Side-chain swaps in a minibinder against ribosomal protein uS8

The target was small ribosomal subunit protein uS8.

Target sequence: MSMSDPIADMLTRIRNAQMVEKVSVTMPSSKVKVAIAQVLKDEGYIDDFAVKAEGAKSELNIALKYYAGRPVIERLERVSKPGLRVYRGRNDIPQVMNGLGVAIVSTPKGVMTDRKARATGVGGEVICYVA

Starting binder sequence: SLAETKEYIERQFRIPKREARMAVEITFDKLFGKGKYEEAEQRAIDAVLAYLDELEQKALELAEEIARQ

A model of the two together, with the target as the first chain:
Amino acid sequence: MSMSDPIADMLTRIRNAQMVEKVSVTMPSSKVKVAIAQVLKDEGYIDDFAVKAEGAKSELNIALKYYAGRPVIERLERVSKPGLRVYRGRNDIPQVMNGLGVAIVSTPKGVMTDRKARATGVGGEVICYVA
Amino acid sequence: SLAETKEYIERQFRIPKREARMAVEITFDKLFGKGKYEEAEQRAIDAVLAYLDELEQKALELAEEIARQ
């Protein structure tokens, strides 16, 4: 599949797996994908994730979370893209679902939620919205 | 720190808020069908979230009280 936007690929794999009610989804691992998975886990959108070496490369496995048969992640939207990057200052990061959802932001201090970015006093590249 | 403690509390409360919203949505879908009584559904969601917001506020106030000791 296209490698021009590996993050968009990650989000699509998650959405597709949830659509067919899979227990987990697997994809090539990367530092940024693991950081995104950590935010999703901390926010309670996924059950867990693990990285497994597979020869010269690593795979990321994400244990998907459901509530009463419905995916906990209702919305997973790529924002900043290789062809059109989206950056926001600490005061300009939008709220998602009136704060019930999150924006995942790549900042100089790491990948974090919109709330943590504001609390830390940093802005960054808006990776995706999760609700 | 207090700021870190409050962030943890807020994050932990987002989980039950999301689940409570889903529970109302699932209940309305099952009882009445998808897309029926959307205004009543939203009122039920708002009520449950308001109650959880109240509980969250009490937890945040306790954290502040402990930090003052």

All structures were predicted and every effect was computed by comparing their interfaces; nothing was measured.

1. The first round modeled A3P+E25Q, which appeared to enhance binding relative to the starting design. Binder Glu25, on the first helix, had sat near the similarly charged target Glu74, whereas neutral Gln25 only grazed target Arg70 and Glu74. Binder Arg21 gained a salt bridge to Glu74, and binder position 3 made no lasting contact in either form. Relief of repulsion was a plausible cause, although the swaps were not separated. This variant became the template, the best design so far and the basis for further swaps.

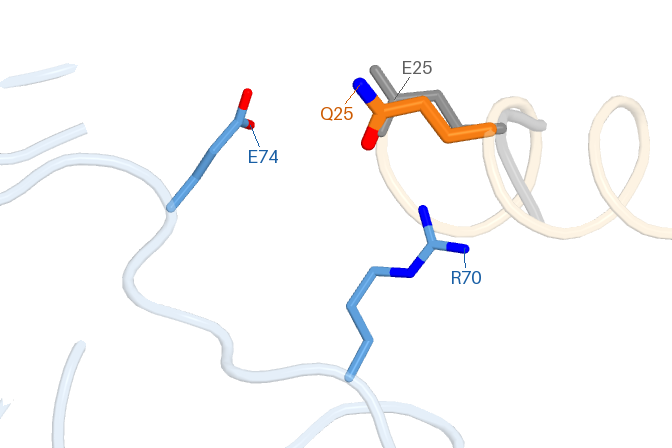
Binder swap E25Q is shown with the old side chain in gray, the new one in orange, and target Arg70 and Glu74 in blue. Each close-up shows one of several predicted models, with close polar atoms joined by dashes; the text counts only contacts that most of the models share.

2. The R11K+L49K variant was predicted to bind far less strongly than the template. Binder Arg11 had donated a hydrogen bond to the backbone of target Asp42 and rested against Asp42 and Glu43. Lysine scarcely reached either, and binder Ile15 also lost contact with Glu43. Binder position 49, on the second helix, stayed at the margin of the interface. The loss may have reflected a need for arginine's broad guanidinium group, and neither swap was kept.

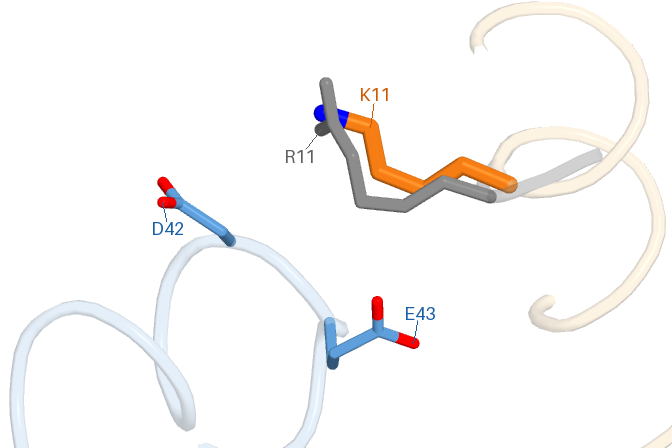
R11K is shown beside target Asp42 and Glu43.

3. E4D+E19L was expected to weaken the complex, and the template was retained. Binder position 4 had no persistent contact before or after, while binder Leu19 lay against target Tyr67 as the glutamate had. The contacts did not explain the decline.

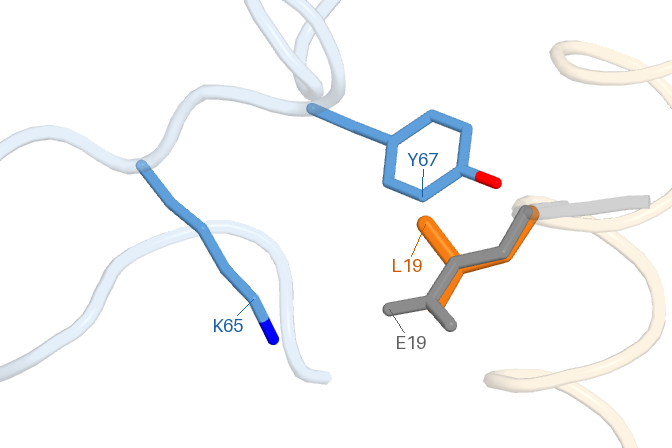
E19L is shown with target Lys65 and Tyr67.

4. With I15Q+I26Q, predicted engagement with the target faded sharply. In the template, binder Ile15 lay against target Glu43 and Gly44, and binder Ile26 against target Tyr67 and Arg70. The variant could not be placed reliably on the target and was dropped. Polar glutamines may have been poor substitutes at two sites of close nonpolar packing, but their separate effects were unknown.

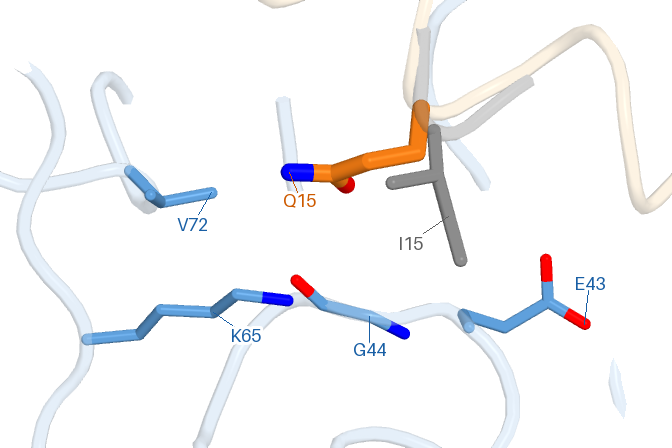
I15Q is shown with target Glu43, Gly44, Lys65 and Val72.

5. Had R21K+L62E gone ahead, it would have displaced a template predicted to be much the better binder. Binder Arg21 had formed a salt bridge with target Glu74 and leaned on target Met97, while binder Leu62 had no regular partner on the target. No dependable binding position emerged for the variant. Lysine preserved the positive charge, so any harm at position 21 presumably came from its shorter reach or different hydrogen bonding.

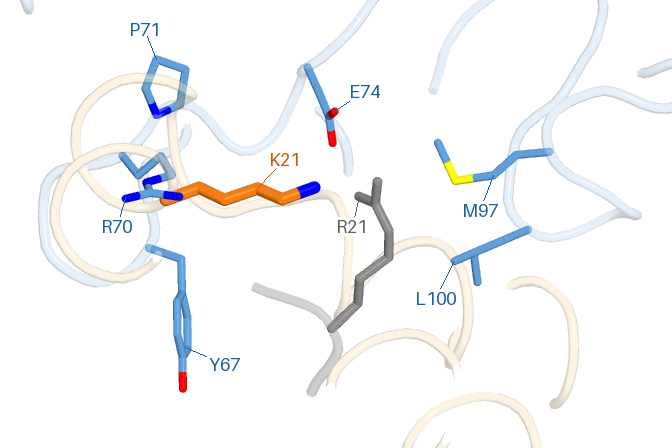
R21K is overlaid on the earlier design's pose, among target residues including Glu74, Met97 and Leu100.

6. Modeling of K17F+D29N suggested severely impaired binding, and the template stood. Binder Lys17 had rested on target Leu100, and binder Asp29 had formed a salt bridge with target Arg70. Asparagine removed the charge needed for that pairing, and phenylalanine replaced a flexible chain with a bulky ring. Either could have mattered, but the variant's placement was too uncertain to show new contacts.

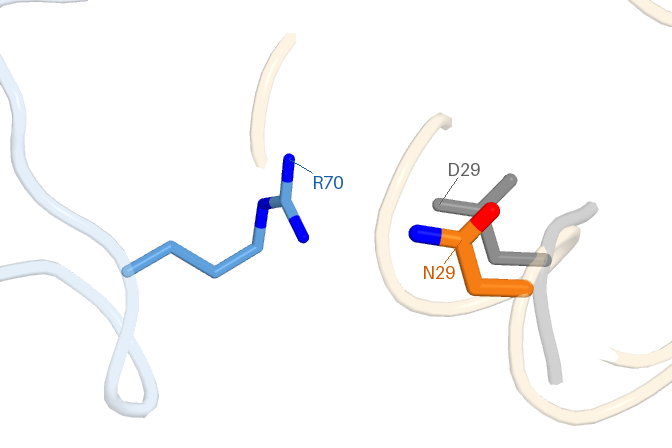
D29N is shown next to target Arg70.

7. The I15V+R18K variant probably bound far less strongly, according to the prediction, and was discarded. Binder Arg18 had made hydrogen bonds to target Tyr45 and the backbones of target Glu43 and Leu100, formed a salt bridge with Glu43, and packed against Tyr45 and Leu100. The variant had no trustworthy pose. A lysine amine seemed unlikely to sustain that network, although shortening binder Ile15 could also have contributed.

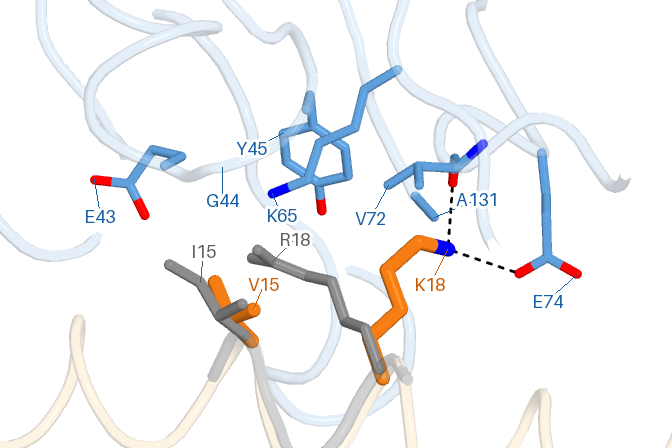
I15V+R18K is shown among target residues including Glu43, Gly44 and Tyr45.

8. R21A+A23G was expected to weaken the complex greatly and was not adopted. Alanine at binder position 21 gave up both the salt bridge to target Glu74 and the contact with target Met97. Binder Gly23 only brushed target Tyr67, against which the alanine had packed, and glycine also tends to destabilize helices. A new salt bridge between binder Glu19 and target Lys65 evidently did not compensate.

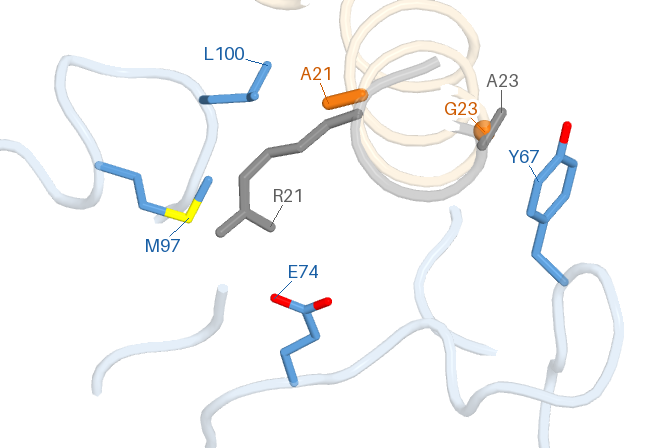
R21A+A23G is shown with target Tyr67, Glu74, Met97 and Leu100.

9. For R18K+E19R, computed engagement fell steeply, leaving the template in place. The swaps replaced binder Arg18, with its hydrogen bonds to target Glu43, Tyr45 and Leu100, and reversed the charge of binder position 19 beside target Tyr67. The complex could not be modeled with confidence. As in round 7, lysine at position 18 was suspect, and an arginine one position along offered no rescue.

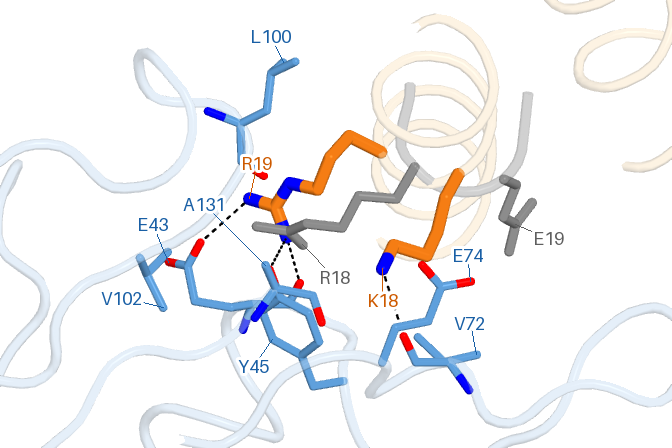
R18K+E19R is shown among target residues including Glu43, Tyr45, Val72 and Leu100.

10. Adopting R14K+M22L would have meant far weaker predicted binding, so the template was kept. Binder Arg14 had formed a salt bridge with target Glu43, whereas Lys14 hydrogen-bonded to the backbone of target Gly99. Binder Met22 had fitted against target Tyr67, Arg70 and Val72, while the branched leucine met Tyr67 and Glu74. Binder Glu10 gained a salt bridge to target Arg115, but binder Arg11 and Ile15 lost packing against target Asp42 and Glu43, respectively. These conservative swaps together appeared to shift how the helix sat.

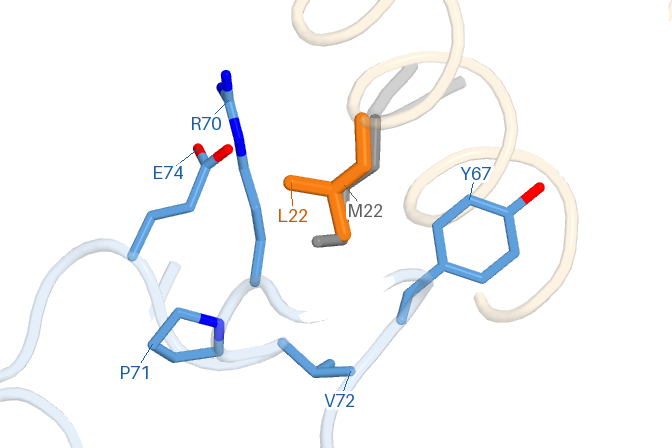
M22L is shown with target Tyr67, Arg70, Pro71, Val72 and Glu74.

11. This round modeled I15E+K17N, which appeared to impair binding greatly and was set aside. Binder Ile15 had covered target Glu43 and Gly44, and binder Lys17 had lain along target Leu100. The variant's contacts could not be assigned reliably. Glutamate may have been repelled by Glu43, and asparagine lacked the long aliphatic stretch that lets lysine pack against a leucine.

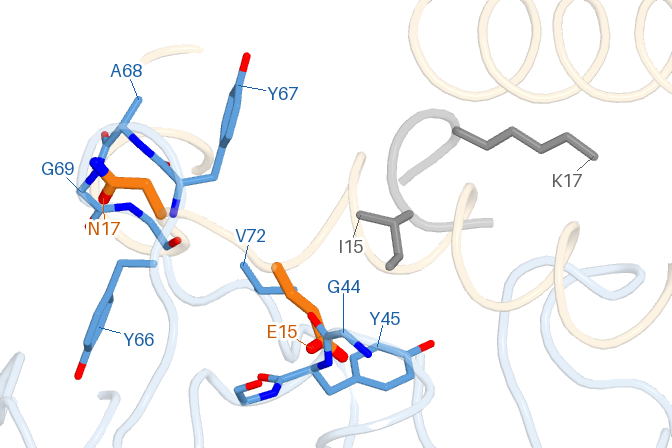
I15E+K17N is overlaid on the earlier design's pose, with target residues including Gly44, Tyr45, Tyr67 and Val72.

12. The R18Q+R21M variant was predicted to bind much less strongly and was not carried forward. In place of the arginine network, binder Gln18 made a hydrogen bond to the backbone of target Val72. Binder Met21 only skimmed target Met97 and Leu100 and could not form the salt bridge to target Glu74. Binder Arg11 also lost its hold on target Asp42, while binder Glu7 met target Arg115 and Lys116 and approached the like-charged target Glu43. Removing both arginines seemed to let the helix slip.

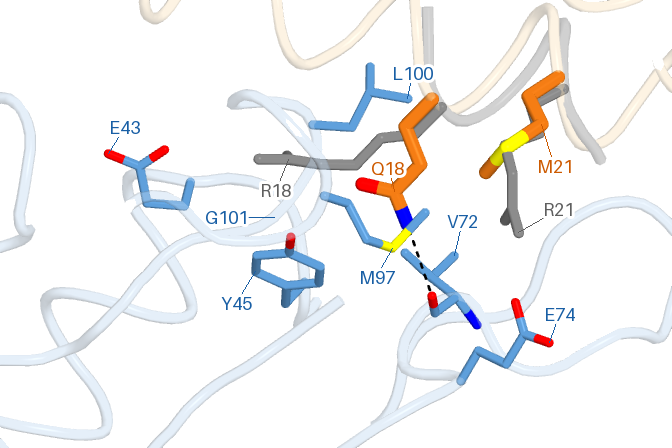
R18Q+R21M is shown among target residues including Glu43, Tyr45, Val72, Glu74 and Met97.

13. P16K+E19L was expected to strengthen the complex, and the variant became the template. Binder Leu19 kept the contact with target Tyr67, and binder Arg14 gained packing against target Arg115. Binder position 16 had no stable target contact as either proline or lysine. Because E19L had also been part of the decline in round 3, its companion swap apparently mattered. Removing a proline from within the helix may have steadied the binding face, although this was not tested alone.

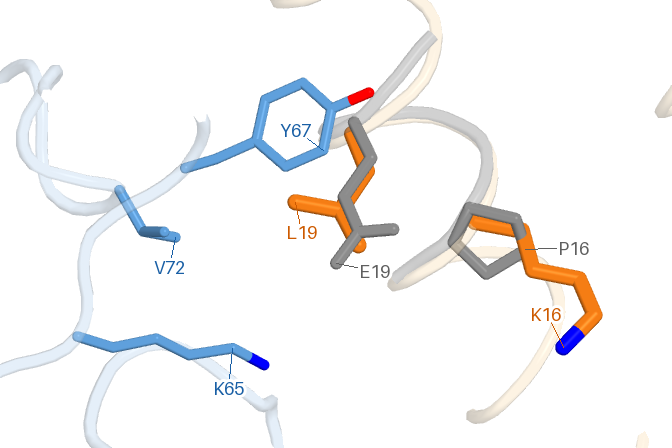
P16K+E19L is shown with target Lys65, Tyr67 and Val72.

14. The R11H+I15S variant's engagement faded markedly in the prediction, and the template was unchanged. Binder His11 preserved arginine's hydrogen bond to the backbone of target Asp42, but small, polar Ser15 lost the isoleucine's contacts with target Glu43 and Gly44. The salt bridge from binder Arg14 to Glu43 also disappeared, as did the contact of binder Ala23 with target Tyr67. That hydrogen bond was apparently not enough to preserve the rest of the interface.

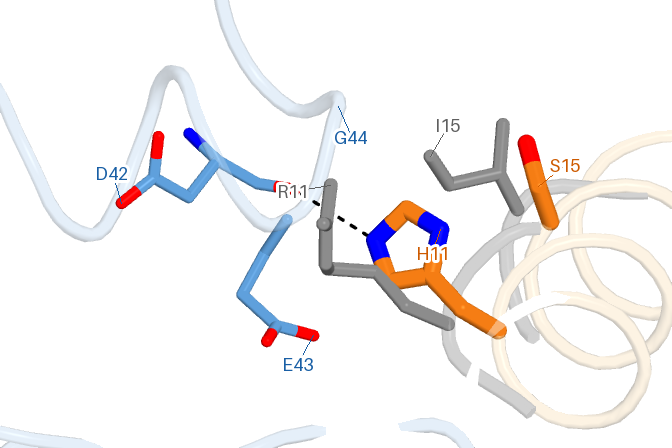
R11H+I15S is shown beside target Asp42, Glu43 and Gly44.

15. Set against R11Y+A23R, the template remained by far the better predicted binder. Binder Tyr11 kept the hydrogen bond to the backbone of target Asp42 and rested on target Glu43, while binder Arg23 replaced alanine's packing against target Tyr67 with a hydrogen bond. However, binder Ile15 came away from target Glu43 and Gly44, and binder Ile26 from Tyr67. The new ring and the longer side chain may have propped the helix away from the surface.

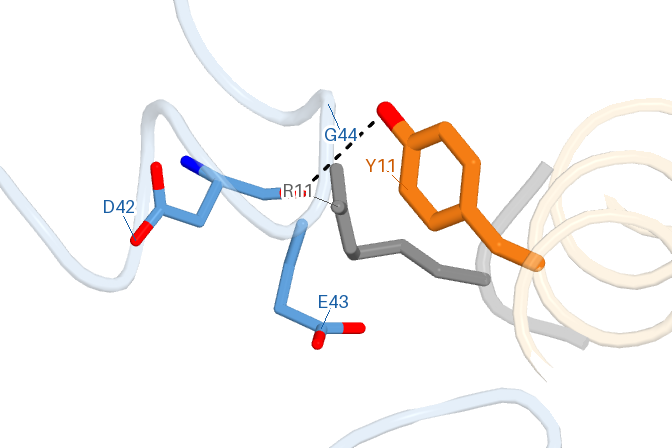
R11Y is shown with target Asp42, Glu43 and Gly44.

16. When R18N+L19F was modeled, it appeared to impair binding severely, and it was not kept. Of the contacts made by binder Arg18, the short asparagine retained only a hydrogen bond to the backbone of target Leu100. Binder Phe19 extended the leucine's contact with target Tyr67 to target Lys65 and Val72. The broader packing apparently could not offset the lost interactions with target Glu43 and Tyr45.

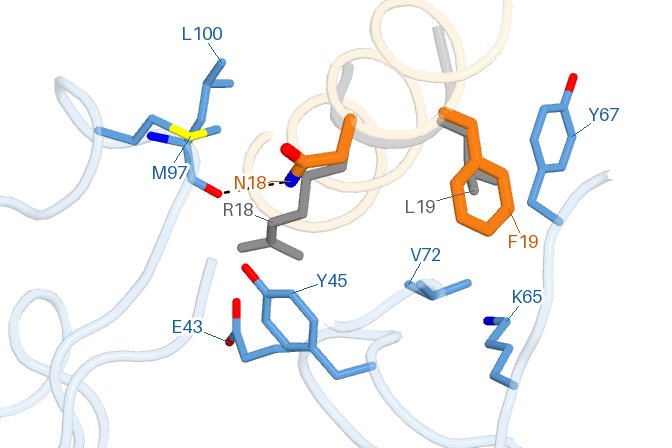
R18N+L19F is shown among target residues including Glu43, Tyr45, Lys65, Tyr67 and Leu100.

17. The L19I+L62E variant was predicted to bind more strongly and became the template. Binder Ile19 sat against target Tyr67 as leucine had, and binder position 62 still made no consistent target contact, so the contacts left the gain unexplained. The tolerance of L62E here suggested that R21K had been the damaging swap in round 5, although the surrounding sequence differed.

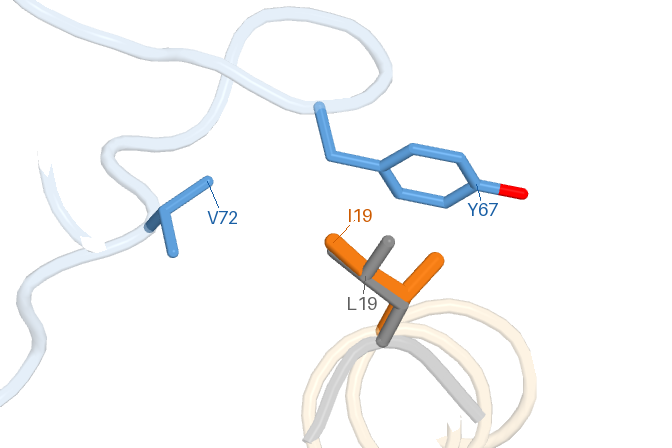
L19I is shown beside target Tyr67 and Val72.

18. I19V+I26Y was expected to weaken the complex, so the template was retained. Binder Val19 still contacted target Tyr67, though with a smaller side chain. Binder Tyr26 lay against target Ala68 and Arg70, where isoleucine had met Tyr67 and Arg70. Thinner coverage of the Tyr67 ring, from either swap or both, was a possible cause.

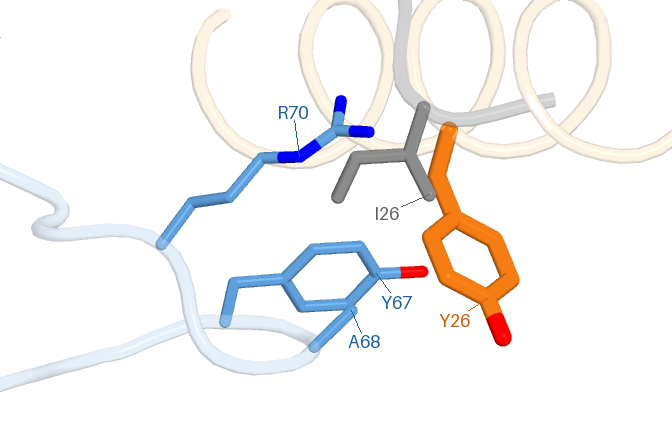
I26Y is shown with target Tyr67, Ala68 and Arg70.

19. With R11H+M22I, modeled engagement dropped sharply, and the swaps were not kept. Binder His11 held the hydrogen bond to the backbone of target Asp42 but lacked arginine's packing against Asp42 and Glu43. Binder Ile22 met target Tyr67, Arg70 and Val72 as methionine had. Binder Arg14 lost its salt bridge to target Glu43, and binder Ile15 its contact with target Gly44. The same salt bridge had vanished in round 14, which implicated His11 without isolating it.

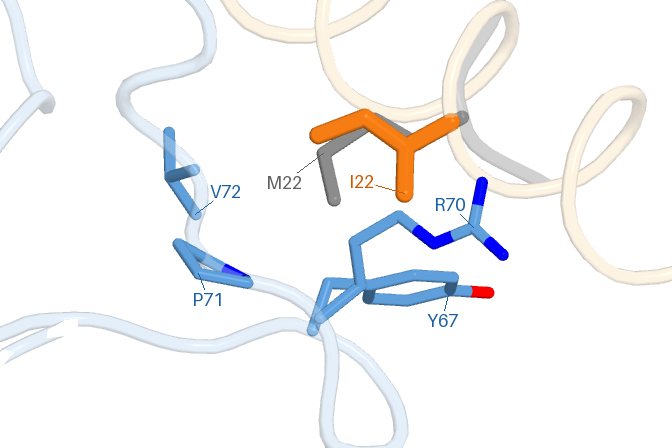
M22I is shown with target Tyr67, Arg70, Pro71 and Val72.

The best design overall was the template from round 17, which carried A3P+P16K+E19I+E25Q+L62E relative to the start. It was predicted to bind far better than the starting design, and its interface was modeled with confidence.

Final binder sequence: SLPETKEYIERQFRIKKRIARMAVQITFDKLFGKGKYEEAEQRAIDAVLAYLDELEQKALEEAEEIARQ

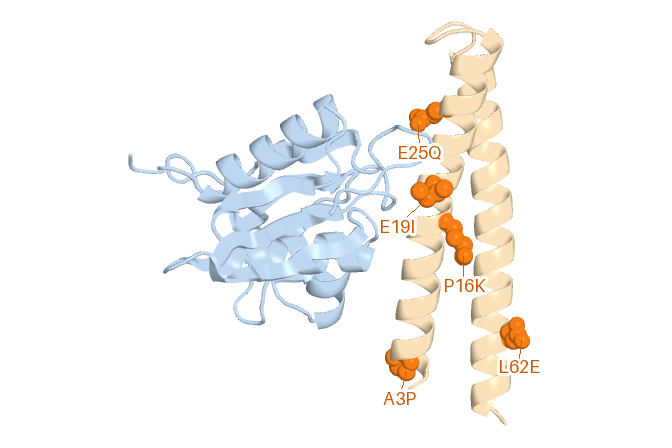
The final complex is shown with the target in pale blue, the binder in pale orange, and the side chains that differ from the start as orange spheres.

For this target, the predictions favored a binding helix that combined arginines with closely fitted nonpolar side chains, although paired swaps left each position's role an inference. Binder Arg18 tied together target Glu43, Tyr45 and Leu100. Binder Arg11 and Arg14 engaged the target's acidic Asp42 and Glu43, and binder Arg21 paired with target Glu74. Every variant lacking one of these arginines fared far worse, even when lysine preserved the charge.

The favored packing came from binder Ile15 against target Glu43 and Gly44, and from binder Ile19, Met22, a small Ala23 and Ile26 around target Tyr67. The best design also kept the long chain of binder Lys17 on target Leu100 and the acidic binder Asp29 opposite target Arg70. On the binder, the predictions argued against a negative charge at position 25, proline at 16, polar or smaller residues at 15, branched replacements for Met22, glycine or arginine at 23, and glutamine or tyrosine at 26.